# Reading a minibinder's interface with ELKS

The starting design is an 84-residue minibinder with two helices, set against helices of ELKS/RAB6-interacting/CAST family member 1 from Endopterygota.

Target sequence: MLVRQLEEELRLRMRQPAPELQQQLEALFSENEHLQREIAILRDTIKELELRIETQKQTLQARDESIKKLLEMLQNKGMGKEEERQMFQQMQAMAQKQVIVETLSSVSCVHVFVAKLLMLSRDLLAIY

Starting design: RRLRRRLRRLTGGSGTTRRLRRQVRRNKREIRRLKREIREKFRQLQKLVRKLIRLLKAAGASDAVIAAIEAAMEKEEIAIDLIL

The predicted pose of the binder on its target:
Amino acid sequence: MLVRQLEEELRLRMRQPAPELQQQLEALFSENEHLQREIAILRDTIKELELRIETQKQTLQARDESIKKLLEMLQNKGMGKEEERQMFQQMQAMAQKQVIVETLSSVSCVHVFVAKLLMLSRDLLAIY
Amino acid sequence: RRLRRRLRRLTGGSGTTRRLRRQVRRNKREIRRLKREIREKFRQLQKLVRKLIRLLKAAGASDAVIAAIEAAMEKEEIAIDLIL
Repeated sequence: MLVRQLEEELRLRMRQPAPELQQQLEALFSENEHLQREIAILRDTIKELELRIETQKQTLQARDESIKKLLEMLQNKGMGKEEERQMFQQMQAMAQKQVIVETLSSVSCVHVFVAKLLMLSRDLLAIY
Repeated sequence: RRLRRRLRRLTGGSGTTRRLRRQVRRNKREIRRLKREIREKFRQLQKLVRKLIRLLKAAGASDAVIAAIEAAMEKEEIAIDLIL
């Protein structure tokens, strides 16, 4: 009975390291958790940038293809010059509008991840 | 003496601290690497957007539209600098 009580008391004391060591371990553990959360946000930012880069490449390629297709249609149909010019201008304006919308949407991506990083840091939201 | 040895094993001693410090150093190196990669990817995006701006200007896009795209890129560049 008494031996078991002493063993239990020792086990409790052994689970509570010296206050300085415990503070050091808690600080290191907390720092590693913060760094891991930052790493996850940075990796997500890279993924978003890769998607935006690919989208912009596809937008450029699609614009070139649309122009080629329009020129082929004009050659095959034999439309009058005034009708060809107006149709080409209308098609070009629609393609340009789509490119503008896609570009503006694609460019506005990184500030979301900056906000996440600032929220992870307690002090920085008020500055932004 | 026998109790002292048990105490050192259970408290984790310098071995656990050393392991956690190594992990901090590894994580900080990874963050620096990821920040460099973000900078490179953003430069790629900037180049593509500048090419698109040149094409839009040649196609007769208004100055207001070009300015809006340029302002959006400038805003994102400022955001990138805050990360770095």

Binder helix 1 follows a largely hydrophobic stripe from target L25 to L60, with salt bridges along its edges. The end of that helix and helix 2 meet a second stretch, from target Q96 to L117. All structures and binding effects here come from computation and would need experiments to confirm them.

Each variant is made from the running best, initially the starting design, and compared with it. Residues belong to the binder unless marked as the target's.

## Helix 2 and the flanks of helix 1

What does L52I + I83L do to the complex?

Prediction: Stability stays about the same, and the starting design is kept. I52 still touches target L60 but trades target V99 for Q56, while L83 adds target L42. These isomer swaps seem to rearrange packing without net benefit.

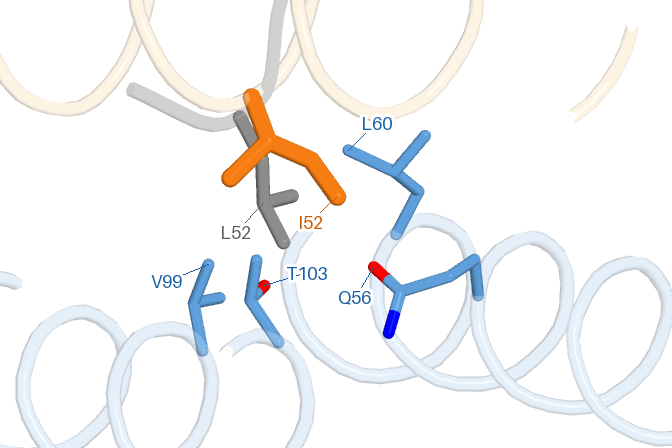
L52I is shown with the old side chain in gray, the new one in orange, and target Q56, L60, V99 and T103 in blue. Throughout, dashed lines are the polar contacts of just the one model drawn; the text follows the consensus of the predictions, so the two can differ.

How does T16Q + K28R + E76L fare?

Prediction: It is expected to stabilize the complex and becomes the running best. E76 hydrogen-bonds to target V110 and H111; L76 gives up those bonds and nestles against target V107, V110, H111 and V114. Leucine plausibly suits this valine-rich patch because burying a charge is costly. Q16 keeps the contact with target L25 and R28 the salt bridge to target E31, though either change could also contribute.

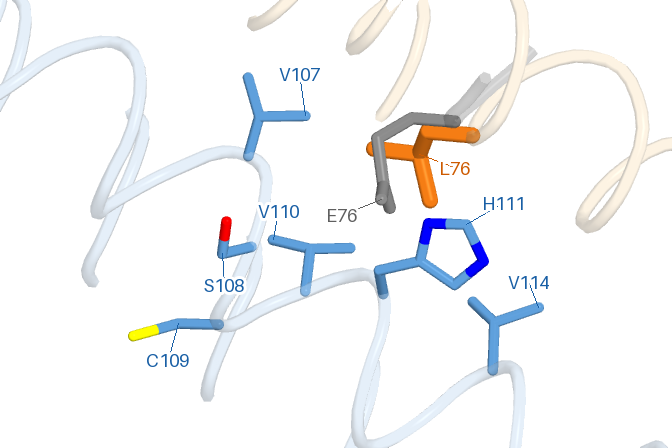
E76L is shown among target V107, V110, H111 and V114.

What follows from L3V + E37L + I69V?

Prediction: Together they are computed to destabilize the complex. L37 removes a negative charge near target E50 and still touches target I46. The shorter V69 meets target I100 instead of L104, and V3 only grazes target L10. Weaker packing may outweigh any relief of repulsion.

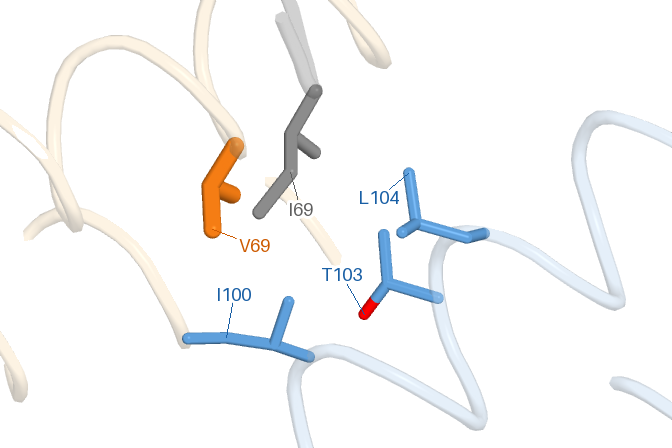
I69V appears beside target I100, T103 and L104.

What about V24N + E37L + K41L?

Prediction: Modelled stability hardly moves, so the running best stays. N24 hydrogen-bonds to target L28 and N32, while binder N27 loses its bonds to target N32 and Q36. L41 gives up the salt bridge to target E50 and reaches target I46. Gains and losses may cancel.

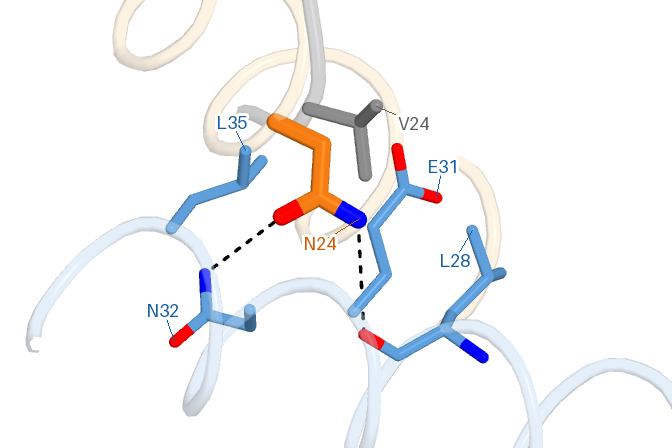
V24N is drawn with target L28, E31, N32 and L35.

How does the complex respond to L55A + I69V?

Prediction: It remains about as stable, and neither change is kept. Both side chains shrink, leaving only glancing contact between A55 and target R63, and between V69 and target L104. Close packing at these sites appears dispensable.

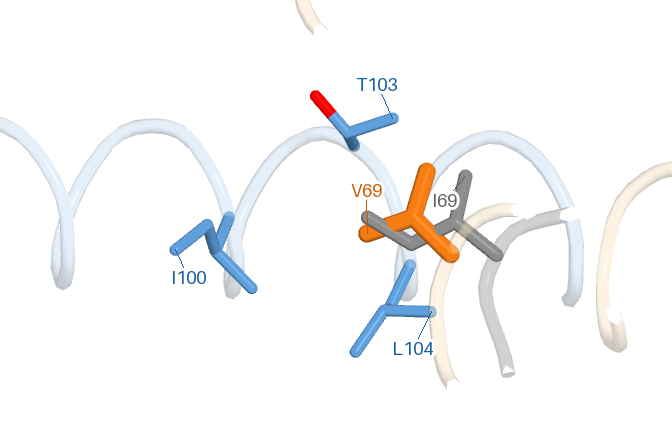
Target I100, T103 and L104 are shown around I69V.

## The middle of helix 1

What is the effect of R21K + I38T + K75V?

Prediction: Stability is essentially unchanged, as is the running best. I38 lies against target L42, T45, I46 and L49, which the smaller, polar T38 scarcely reaches. K21 and V75 retain their respective partners, target L28 and H111. A new backbone hydrogen bond links A72 with target H111, but the contacts do not clearly explain the tolerance.

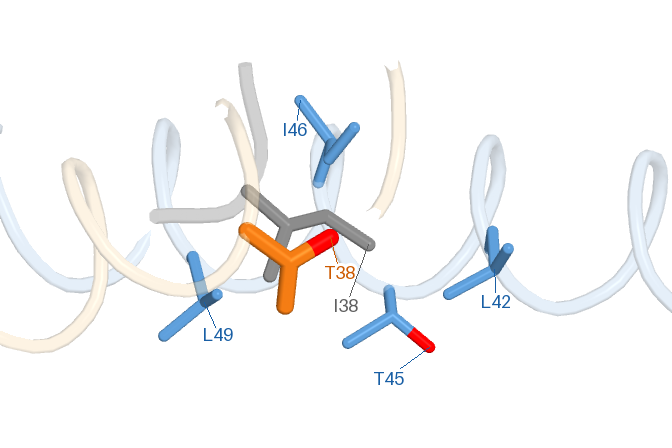
I38T is shown with target L42, T45, I46 and L49.

Where does K41F + G60D leave the complex?

Prediction: The pair is expected to destabilize it. F41 adds target I46 but cannot form lysine's salt bridge to target E50, and Q44 loses target I53. In the loop, G60 grazes target Q96, whereas D60 has no lasting partner. Either the bulky ring or the loss of a flexible glycine could be responsible.

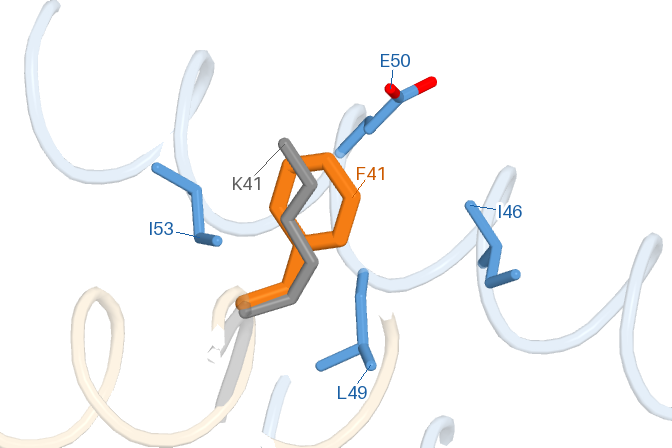
K41F appears with target I46, L49, E50 and I53.

And K41L + V49T?

Prediction: This variant is modelled to stabilize the complex, and both changes join the running best. L41 exchanges the salt bridge for packing across target I46, L49, E50 and I53. Where V49 touches target T103, T49 brings a hydroxyl group and hydrogen-bonds to target Q56. Since K41L also occurs in an earlier neutral combination, the gain may depend on T49, but neither change is tested alone.

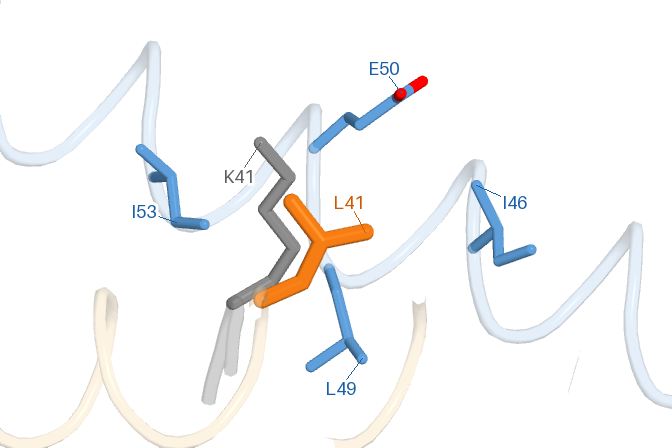
K41L appears with target I46, L49, E50 and I53.

## The ends of the helices

What happens with L3V + G13P + L56M?

Prediction: The changes are computed to destabilize the complex. L56 only brushes the target, while M56 rests on target I100 and T103. P13 meets target L21 more closely, and position 3 has no steady partner before or after. Proline may disturb helix 1, which would fit Q16 losing target L25.

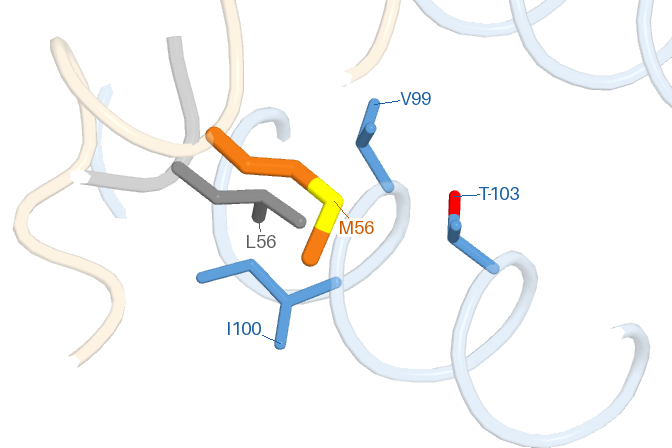
L56M is drawn beside target V99, I100 and T103.

How does T17I + L56M compare with the running best?

Prediction: It is expected to destabilize the complex. I17 firms up faint contacts with target L21, Q24, L25 and L28, and M56 again reaches target I100 and T103. In both M56 variants, A72 loses target V107 and K75 loses target H111, suggesting that methionine shifts helix 2 unfavorably.

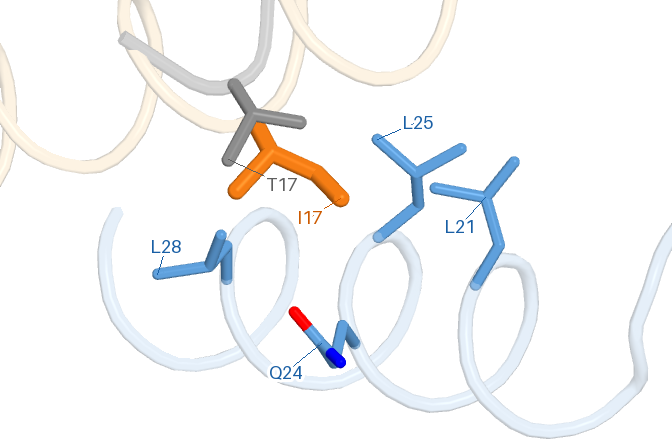
T17I is shown among target L21, Q24, L25 and L28.

What does Q16T + T49V + V65Q bring?

Prediction: The modelled complex is destabilized. T16 still touches target L25, but V49 loses the hydrogen bonds to target Q56, and polar Q65 barely reaches valine's partner, target I100. The result is consistent with a useful role for T49, although the other changes may share the cost.

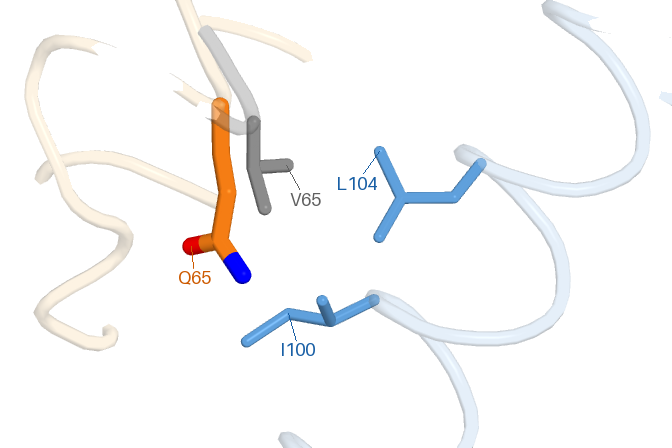
V65Q appears beside target I100 and L104.

How does K51E + I80V affect stability?

Prediction: The pair is computed to destabilize the complex. I80 reaches target L49, a contact that valine, one carbon smaller, loses. Position 51 only skims target L60 with either charge. Lost packing is a plausible cause, though the charge reversal may matter too.

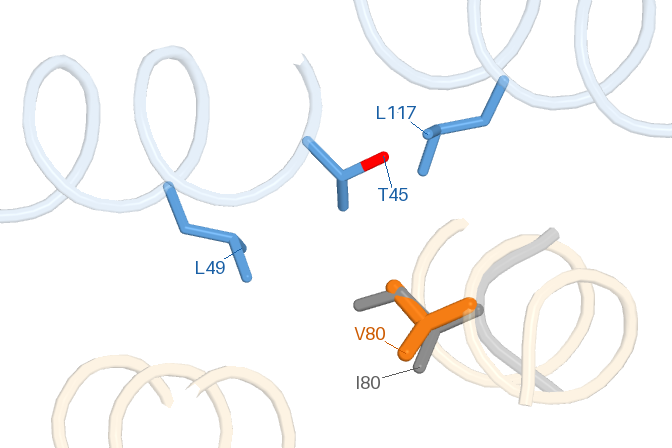
I80V is drawn with target T45, L49 and L117.

## Along the hydrophobic stripe and its edges

What comes of R9H + L34F + A79M?

Prediction: They are expected to destabilize the complex severely. F34 keeps leucine's neighbors, target I39, L42, R43 and I46, while M79 spreads from target V114 to H111, A115 and L118. Position 9 stays out of steady contact. The larger side chains may wedge the partners apart, as L52 loses target T103 and A72 loses target V107.

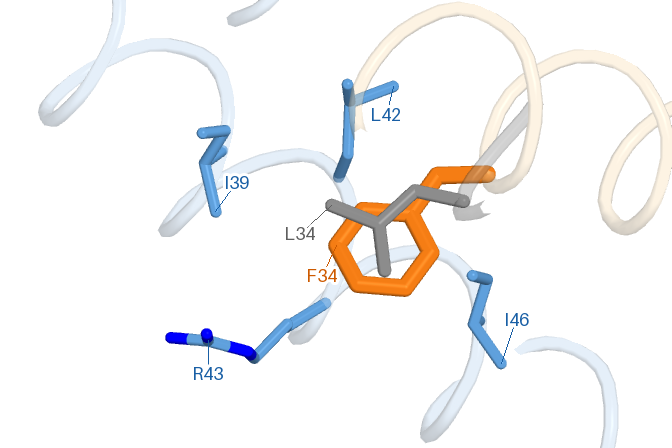
L34F is shown among target I39, L42, R43 and I46.

Where does T17I + V24N stand?

Prediction: It is about level in stability, so the running best is retained. I17 again sits closer to target L21 and its neighbors. N24 hydrogen-bonds to target E31 and N32, but Q23 loses target N32 and N27 its bond to target Q36. As before, asparagine seems to redistribute polar contacts.

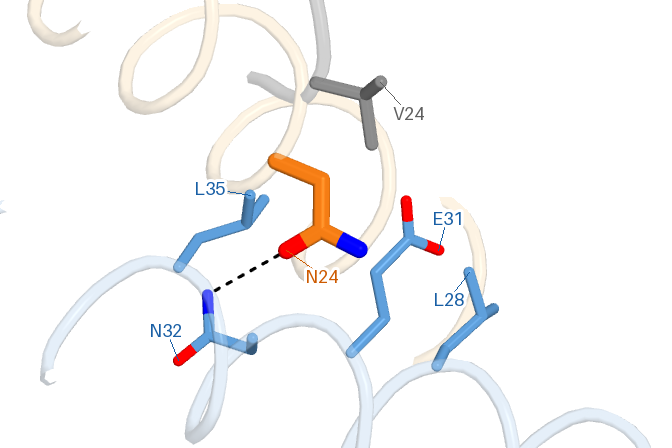
Target L28, E31, N32 and L35 are shown around V24N.

What does K35I + A79P + I80V do?

Prediction: The modelled complex is strongly destabilized. I35 loses the salt bridge to target E38 and the contact with target L42, touching target Y128 instead. V80 again lets go of target L49. P79 still meets target V114, but proline lacks the backbone NH that a helix uses for hydrogen bonding. All three could contribute.

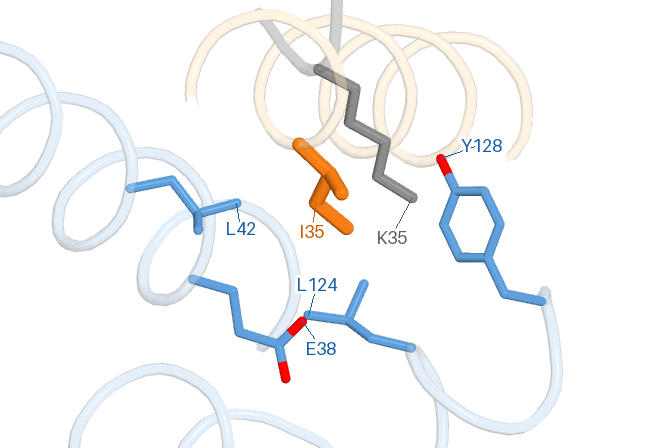
K35I appears with target E38, L42, L124 and Y128.

How about Q46K + L52I?

Prediction: Stability barely differs, and the changes are not carried forward. Position 46 has no lasting target contact in either form. I52 keeps target Q56 and exchanges target T103 for L60, while the backbone hydrogen bond between T49 and target Q56 disappears. Position 52 again seems to accept either isomer.

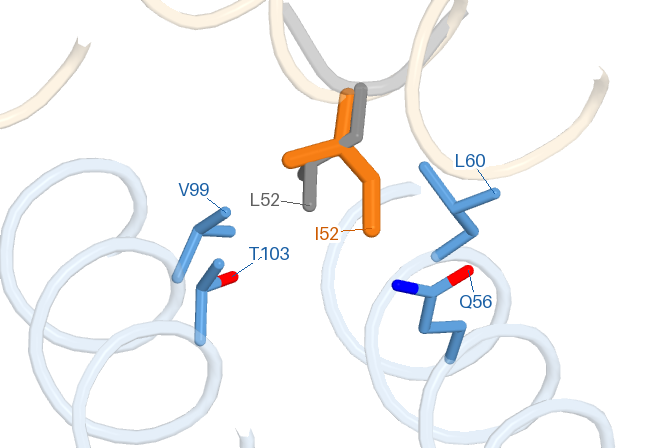
L52I is drawn with target Q56, L60, V99 and T103.

What results from T17R + V24H + L76I?

Prediction: The combination is computed to destabilize the complex. R17 gains a hydrogen bond to target Q24, and H24 keeps valine's contacts, although nearby R28 loses target L35. L76 covers target V110, F113 and V114, whereas I76 meets target V107 and V110. Leucine's shape may fit better, but its effect is not isolated.

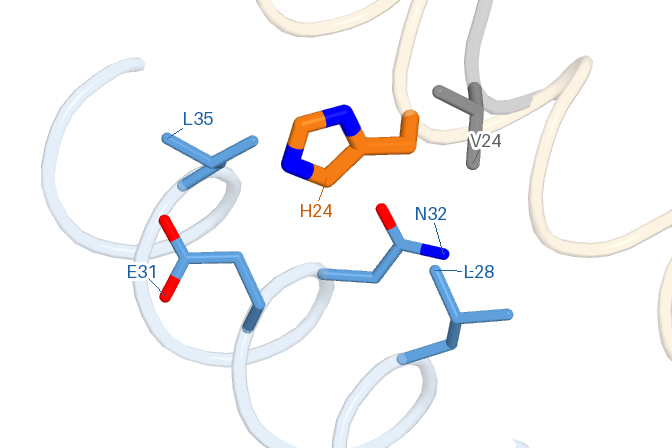
V24H is shown beside target L28, E31, N32 and L35.

## The whole interface

The overall best carries T16Q + K28R + K41L + V49T + E76L and is predicted to form a far more stable complex than the starting design.

Final design: RRLRRRLRRLTGGSGQTRRLRRQVRRNRREIRRLKREIRELFRQLQKLTRKLIRLLKAAGASDAVIAAIEAAMEKLEIAIDLIL

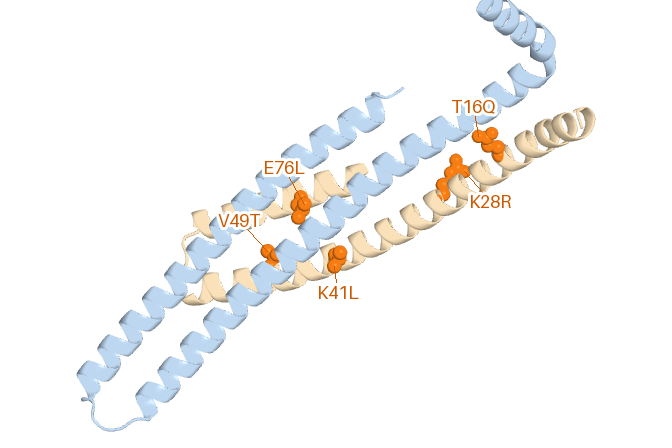
The final complex is shown with the target in pale blue, the binder in pale orange, and side chains that differ from the start as orange spheres.

The predictions favor a row of aliphatic side chains on helix 1, including I31, L34, L41, L45 and L48, along the target's hydrophobic stripe. Polar partners line its edges: R28, E30 and K35 pair with target E31, R43 and E38, respectively, while N27 hydrogen-bonds to target N32 and Q36, and T49 to target Q56. On helix 2, they favor leucine at 76 against target V110, F113 and V114, and isoleucine at 80 to reach target L49. Positions 38, 52 and 55 appear more forgiving.

They disfavor variants with proline inside a helix, phenylalanine at 34 or 41, methionine at 56 or 79, glutamine at 65, or loss of the K35 salt bridge. Because every change comes with others, these preferences remain inferences. Added contact alone is a poor guide, since a side chain that touches more of the target often comes with losses elsewhere.